# Nanobody substitutions against a BadM/Rrf2 family regulator

The nanobody covered a surface of helices and adjoining loops, partly hydrophobic and partly charged, on a BadM/Rrf2 family transcriptional regulator from Cytophagales. All structures and binding outcomes here were computed predictions, not measurements.

Target sequence: MFSKACEYALKIMIYLFSVQSEGNLAGLKEVAKAIDSPEAFTAKILQVLVRAGLLQSLRGPSGGFRVVDRPITMLEVVIAIDGDRIVKNCVLGLEECSSSHPCPAHDKFMAIRDHLKGVLTTTQLKELKSGLIAGNRFLKL

Starting nanobody: QLQLVESGGGLVQAGGSMRLSCAASRNITAYFTGWHRQAPGKQRELVAKIYIKKPDYADSVKGRFTISRDNTKNTVYLQMNSLKVEDTAVYYCAASEIFYGDFYWGQGTQVTVSS

In silico complex, binder last:
Amino acid sequence: MFSKACEYALKIMIYLFSVQSEGNLAGLKEVAKAIDSPEAFTAKILQVLVRAGLLQSLRGPSGGFRVVDRPITMLEVVIAIDGDRIVKNCVLGLEECSSSHPCPAHDKFMAIRDHLKGVLTTTQLKELKSGLIAGNRFLKL
Amino acid sequence: QLQLVESGGGLVQAGGSMRLSCAASRNITAYFTGWHRQAPGKQRELVAKIYIKKPDYADSVKGRFTISRDNTKNTVYLQMNSLKVEDTAVYYCAASEIFYGDFYWGQGTQVTVSS
Repeated sequence: MFSKACEYALKIMIYLFSVQSEGNLAGLKEVAKAIDSPEAFTAKILQVLVRAGLLQSLRGPSGGFRVVDRPITMLEVVIAIDGDRIVKNCVLGLEECSSSHPCPAHDKFMAIRDHLKGVLTTTQLKELKSGLIAGNRFLKL
Repeated sequence: QLQLVESGGGLVQAGGSMRLSCAASRNITAYFTGWHRQAPGKQRELVAKIYIKKPDYADSVKGRFTISRDNTKNTVYLQMNSLKVEDTAVYYCAASEIFYGDFYWGQGTQVTVSS
């Protein structure tokens, strides 16, 4: 469902948020290693996220990339990388279903698409971090 | 699959020191990592962990043990100082990926503290 670039962008946001919650920042080399991606590809995604206003780049010895200090939804990250096509595309591969040009499954898959948009809109980055911390509880913290 | 291999265990006198190592088969930068131990007849218990970068310790080992990690070598360390007989256990390395992944254990290394 998500593009590869979007998948990496979500991982980047989760990693940076986790490091930042510990009082640290991470630069390009560390982020690329953490998500297991080439530095050049990682740099392109980071630039998109900075231009989208989801990250700030900070210079200096304690510098790196910082997640902006506001609630961020999964939808914001997805739109920054892939645009809104994931929430508008019909299941049959039409560019966009509409009431004036319905695909054979329009009404049923419009409801599914609208539910997906709702989940993405309401799921915040901090909720994903909390789920990862909860998963870490199996280390019997 | 992540493989974890512990080393550095053995016999040591009370008051002594020992360093455990845990070699990971791949990059652990985005892993929660730690050490657990299981004494004879007891449940396995957490000793020390590193979230991404920040260490945390069980109360029984604070000030005596230090966990560290070298992400360039994919290795987690446990420096154990001022060892006590009650520290005798099999020590296990553990890891979990932060993006959503399974929990991984090493095979364990025996630490025996003689009085």

Residues are numbered sequentially along each chain, not by an antibody scheme. Each trial was built on the baseline, meaning the best design up to that point.

## Trial 1: I52->F + F103->L

Relative to the starting design, I52->F + F103->L made the nanobody a far poorer predicted binder. In CDR2, I52 had nestled against target Y15, V19 and E22, hydrogen-bonding to E22 through its backbone. In CDR3, F103 had rested on target F138 and L139. The variant could not be placed reliably, so crowding by a ring at 52 was only a possible explanation.

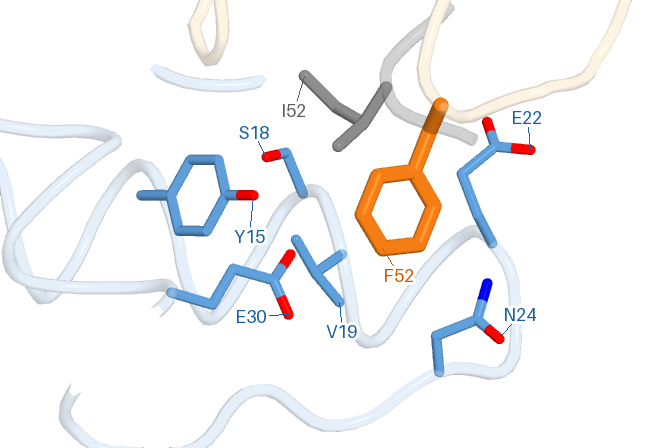
I52->F near target Y15, V19 and E22, with the old side chain gray, the new one orange and target residues blue. Only one of the repeated predictions is pictured each time, with dashes for its possible hydrogen bonds; the description keeps to bonds found in a majority of the models.

## Trial 2: Y51->K + I52->G

The Y51->K + I52->G variant's predicted engagement with the target faded sharply, leaving no convincing binding mode. Binder Y51 had only grazed target E22. Lysine offered a complementary charge, but glycine removed the neighbouring isoleucine's packing and may have loosened CDR2.

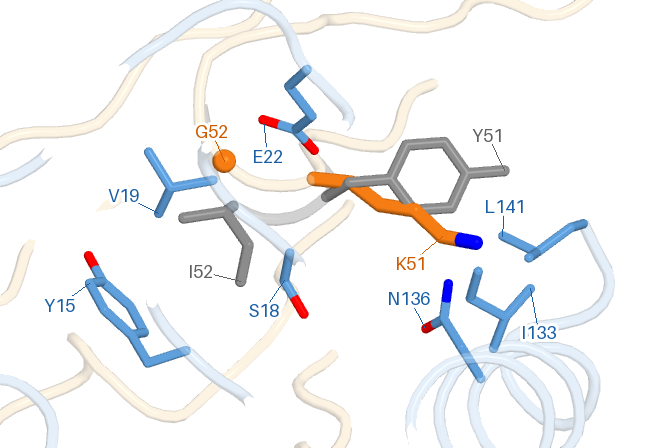
Y51->K + I52->G overlaid on the baseline pose, near target Y15, V19 and E22.

## Trial 3: K49->V + K53->V + S96->Y

As modelled, K49->V + K53->V + S96->Y left the nanobody binding much less tightly. In CDR2, K49 had lain against target L141 and K53 had formed a salt bridge with target E30, while S96 in CDR3 had met target L139. Valine cannot keep that bridge, but without a dependable complex, no single substitution could be blamed.

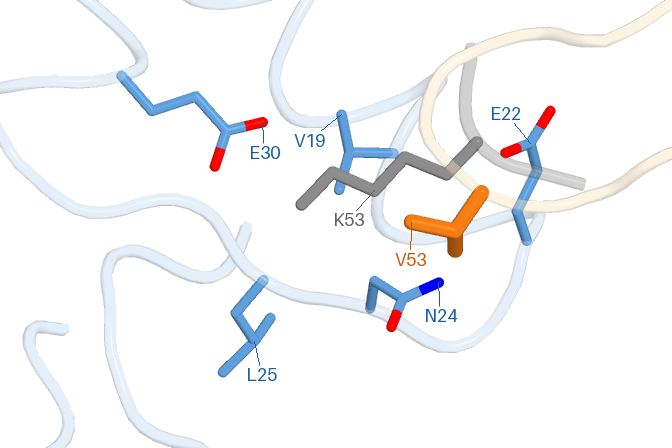
K53->V overlaid on the baseline pose, near target E22, N24 and E30.

## Trial 4: S96->R + F99->I + F103->W

Carrying S96->R + F99->I + F103->W, the predicted complex appeared far less stable than the baseline, and its geometry was uncertain. The F99 ring in CDR3 had covered target K11, I14 and Y15. Losing it, putting a charge beside hydrophobic target L139, or enlarging the ring against target F138 could each have contributed.

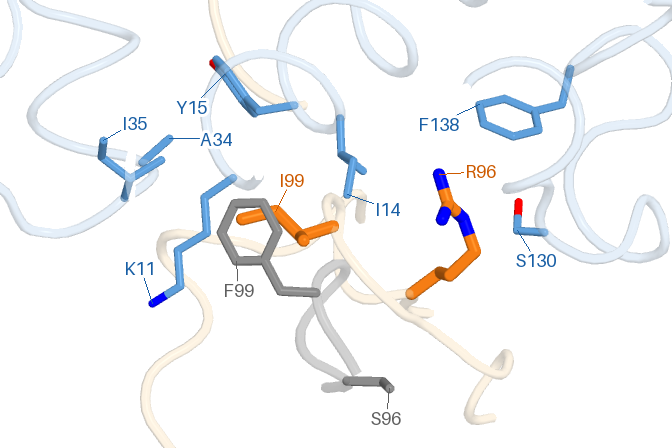
F99->I and S96->R, with target K11, I14, Y15 and F138.

## Trial 5: F32->L

F32->L appeared to impair predicted binding severely, and the nanobody found no settled position. F32 in CDR1 had leaned on target L139. Leucine is also hydrophobic, so with these neighbours the ring's size or shape presumably mattered.

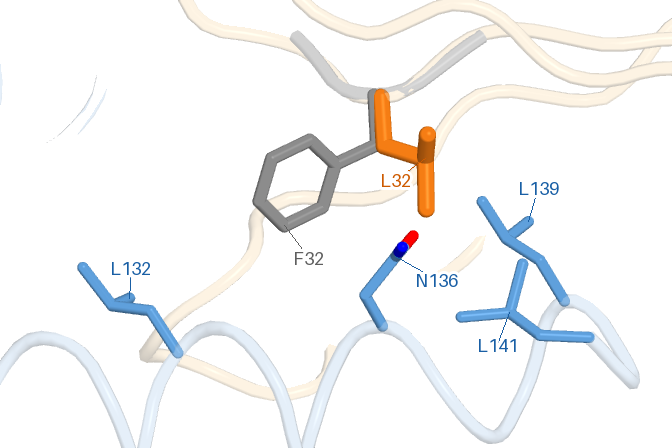
F32->L overlaid on the baseline pose, near target L132, N136 and L139.

## Trial 6: F32->G + T33->L + S96->L

Relative to the baseline, F32->G + T33->L + S96->L made the nanobody a better predicted binder, and all three were carried forward. Binder positions 32 and 96 had both contacted target L139. Now L96 lay against target N136 and F138, while G32 and L33 in CDR1 merely brushed that phenylalanine; T33 had had no steady partner.

Binder I52 also picked up target S18, and binder D56 reached target L141. Binder A30 left target Y15, and binder N71 lost its backbone hydrogen bond to target K33. Removing the ring may have made room for leucine at 96, though the substitutions were not separated.

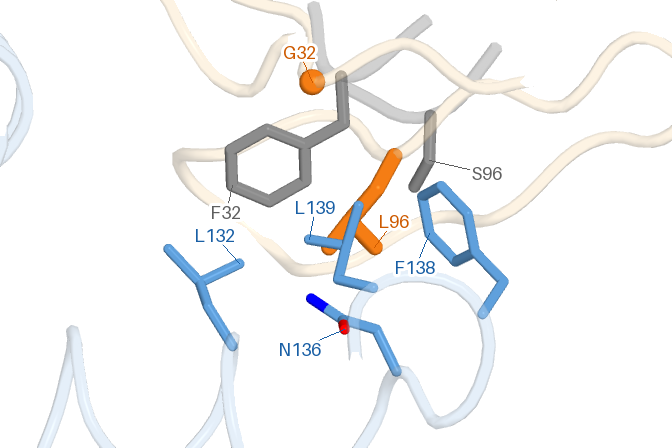
F32->G and S96->L, with target N136, F138 and L139.

## Trial 7: I52->Y + K54->D

The I52->Y + K54->D variant's modelled engagement fell steeply, with no credible placement. Binder I52 had sat against target Y15, S18 and E22, and both substituted residues had made backbone hydrogen bonds to that glutamate. Tyrosine may have been too bulky, and aspartate may have repelled target E22.

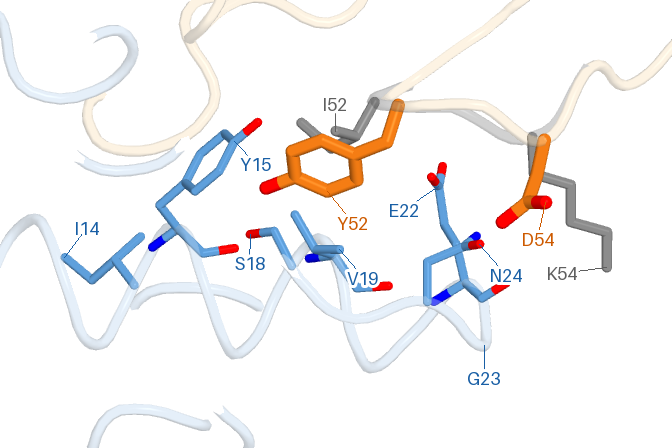
I52->Y + K54->D overlaid on the baseline pose, near target Y15, S18 and E22.

## Trial 8: K53->R + F103->L

K53->R + F103->L was predicted to leave the nanobody binding more tightly, and both joined the baseline. Like lysine, binder R53 bridged to target E30, rested on N24 and bonded to E22 through its backbone. Binder L103 still met target F138.

Binder N71 regained its bond to target K33, while binder K49 lost a hydrogen bond to the target L139 backbone and binder D56 left target L141. These exchanges did not clearly explain the gain. Leucine's acceptance at 103 did cast suspicion on I52->F in trial 1, although the background had changed.

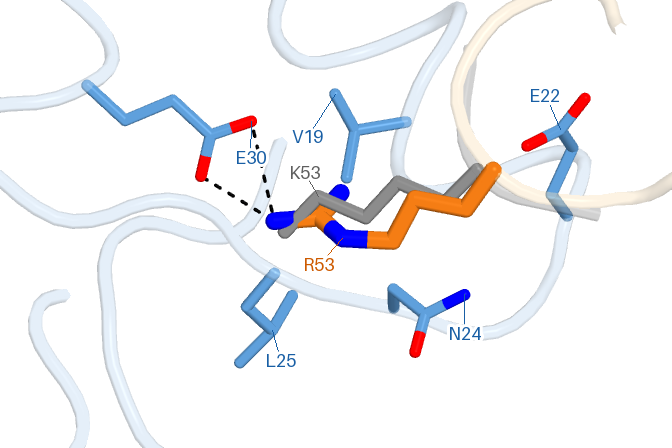
K53->R, with target E22, N24 and E30.

## Trial 9: E97->D

Carrying E97->D, the computed complex appeared more stable than the baseline, and the substitution was kept. Neither acid at this CDR3 position made steady contact with the target, and binder I52 lost its contact with target V19. The shorter side chain may have suited the loop's conformation, but the contacts offered no explanation.

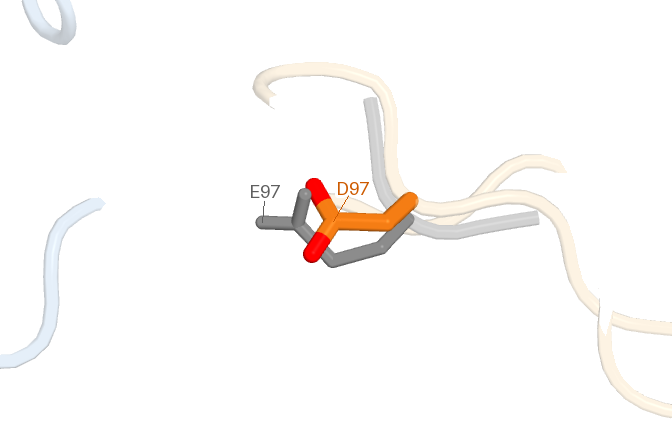
E97->D, with no target residue close enough to be drawn.

## Trial 10: D56->R + I98->L + F99->K

D56->R + I98->L + F99->K appeared to impair modelled binding greatly, yielding no trustworthy complex. In the baseline, binder D56 again touched target L141, I98 lay on target Y15, and F99 spanned target K11, I14, Y15 and A34. Replacing that ring with a positive charge beside target K11 was a plausible cause, though not isolated.

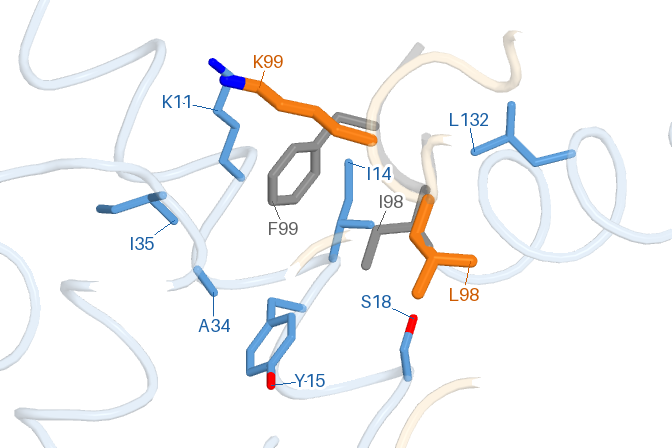
F99->K and I98->L overlaid on the baseline pose, near target K11, I14, Y15 and A34.

## Trial 11: R53->L

Relative to the baseline, R53->L made the nanobody a much poorer predicted binder, with no well-defined position. By now binder R53 also hydrogen-bonded to the backbone of target L25. A leucine side chain can supply neither a hydrogen bond nor the salt bridge to target E30, so this lone substitution suggested that those polar interactions were important.

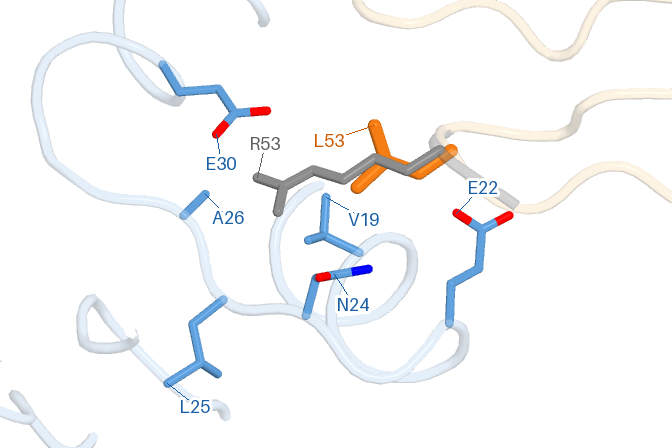
R53->L, with target N24, L25 and E30.

## Trial 12: G32->I + Y51->G

The G32->I + Y51->G variant's predicted engagement weakened. Binder Y51, marginal at the start, had come to lie against target S18, E22, K129 and I133, whereas glycine only skimmed E22. Binder I32 found no steady partner, I52 traded packing against target E22 for V19, and A30 regained target Y15. The missing tyrosine seemed the likelier cause.

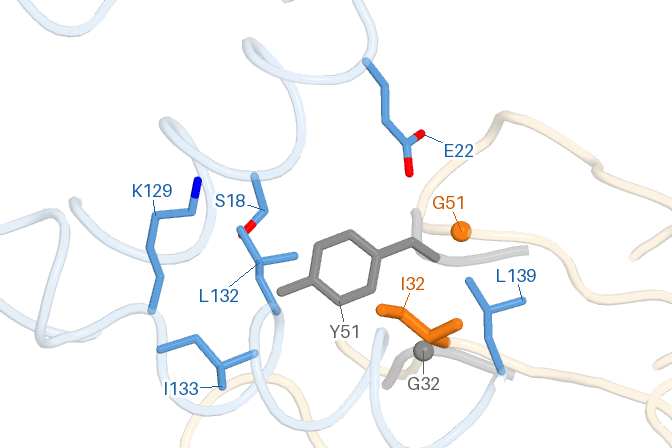
Y51->G + G32->I, with target S18, E22, K129 and I133.

## Trial 13: K49->S + R53->K

In the prediction, K49->S + R53->K left the nanobody binding about as tightly, and the baseline stayed. Binder K53 kept the bridge to target E30 but lacked the bond to L25. Binder S49 gave up lysine's contacts with target L139 and scarcely reached L132.

The nanobody shifted: its H36 bonded to the backbone of target L132, its L46 met target I133, and its Y51 met target L125, while its L96 left target F138. The new contacts may have offset the losses.

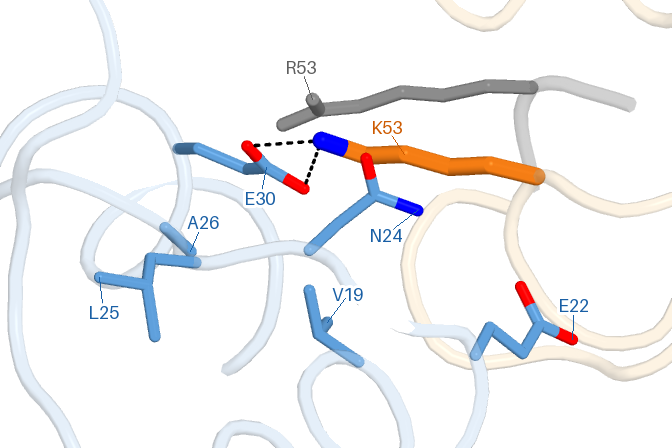
R53->K, with target N24, L25 and E30.

## Trial 14: R53->N + I98->L

Carrying R53->N + I98->L, the modelled complex appeared far less stable than the baseline and had no reliable arrangement. Asparagine is polar but short and neutral, so it could not replace arginine's salt bridge to target E30. Reshaping binder I98 against target Y15 may have added to the cost.

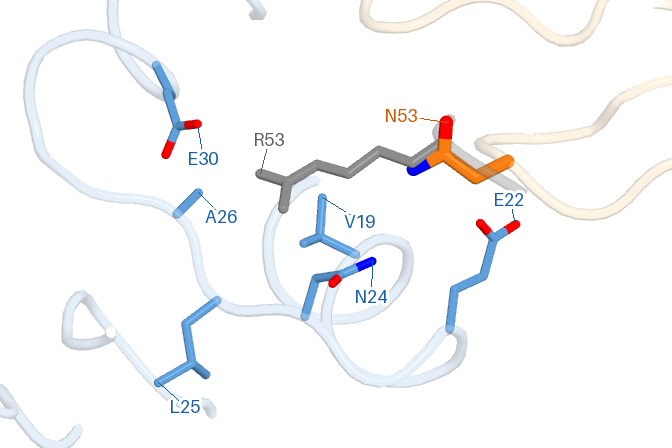
R53->N, with target E22, L25 and E30.

## Trial 15: A30->G + Y51->G + D56->N

A30->G + Y51->G + D56->N appeared to impair predicted binding heavily. Binder A30 had rested on target A34, but glycine only grazed A34 and Y15. Binder G51 again lost the tyrosine's broad contact, N56 let go of target L141, and I52 swapped packing against target E22 for V19. These losses probably added up.

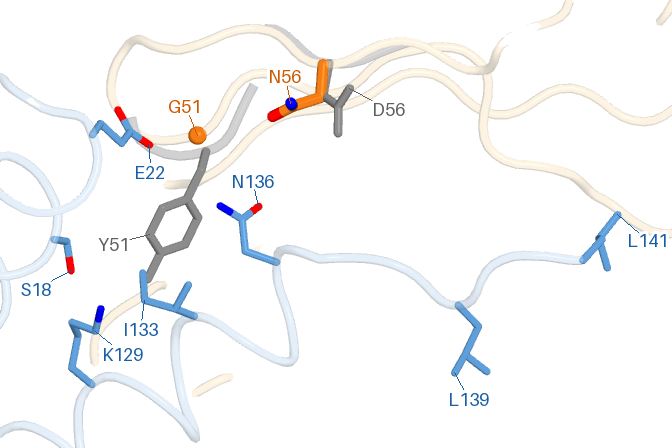
Y51->G and D56->N, with target E22, K129, I133 and L141.

## The best design and what the target wants

The best design came from trial 9 and carried F32->G + T33->L + K53->R + S96->L + E97->D + F103->L. It was predicted to bind far better than the start, with a confidently modelled interface.

Final sequence: QLQLVESGGGLVQAGGSMRLSCAASRNITAYGLGWHRQAPGKQRELVAKIYIRKPDYADSVKGRFTISRDNTKNTVYLQMNSLKVEDTAVYYCAALDIFYGDLYWGQGTQVTVSS

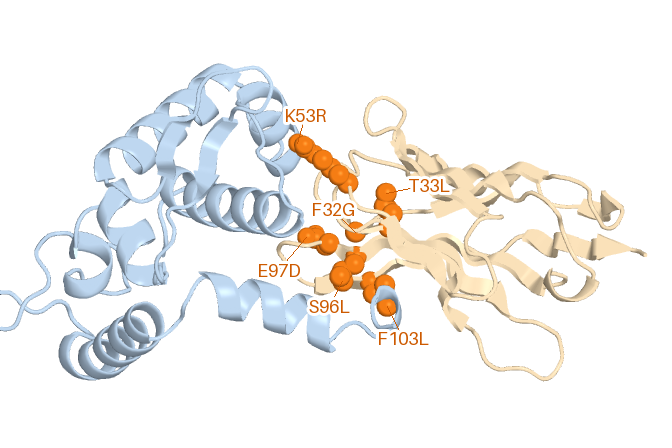
The whole final complex, with the target pale blue, the binder pale orange and side chains that differ from the start as orange spheres.

The predictions favored a CDR2 built around target E22, with backbone hydrogen bonds from binder positions 52 to 54. They favored tyrosine at binder 51, isoleucine at 52 and, most clearly, a long positive side chain at 53 to pair with target E30.

They also favored hydrophobic cover on either side. Binder T29, I98 and F99 gathered around target Y15, while binder L96 and L103 lay on target F138. Glycine at binder 32 did well alongside leucines at 33 and 96, and aspartate beat glutamate at 97 without steady target contact.

The predictions argued against a neutral residue at binder 53 and against F32->L on its own. Variants that stripped Y51, put glycine or an aromatic ring at 52, or replaced F99 also fared poorly, although each of those substitutions came with others.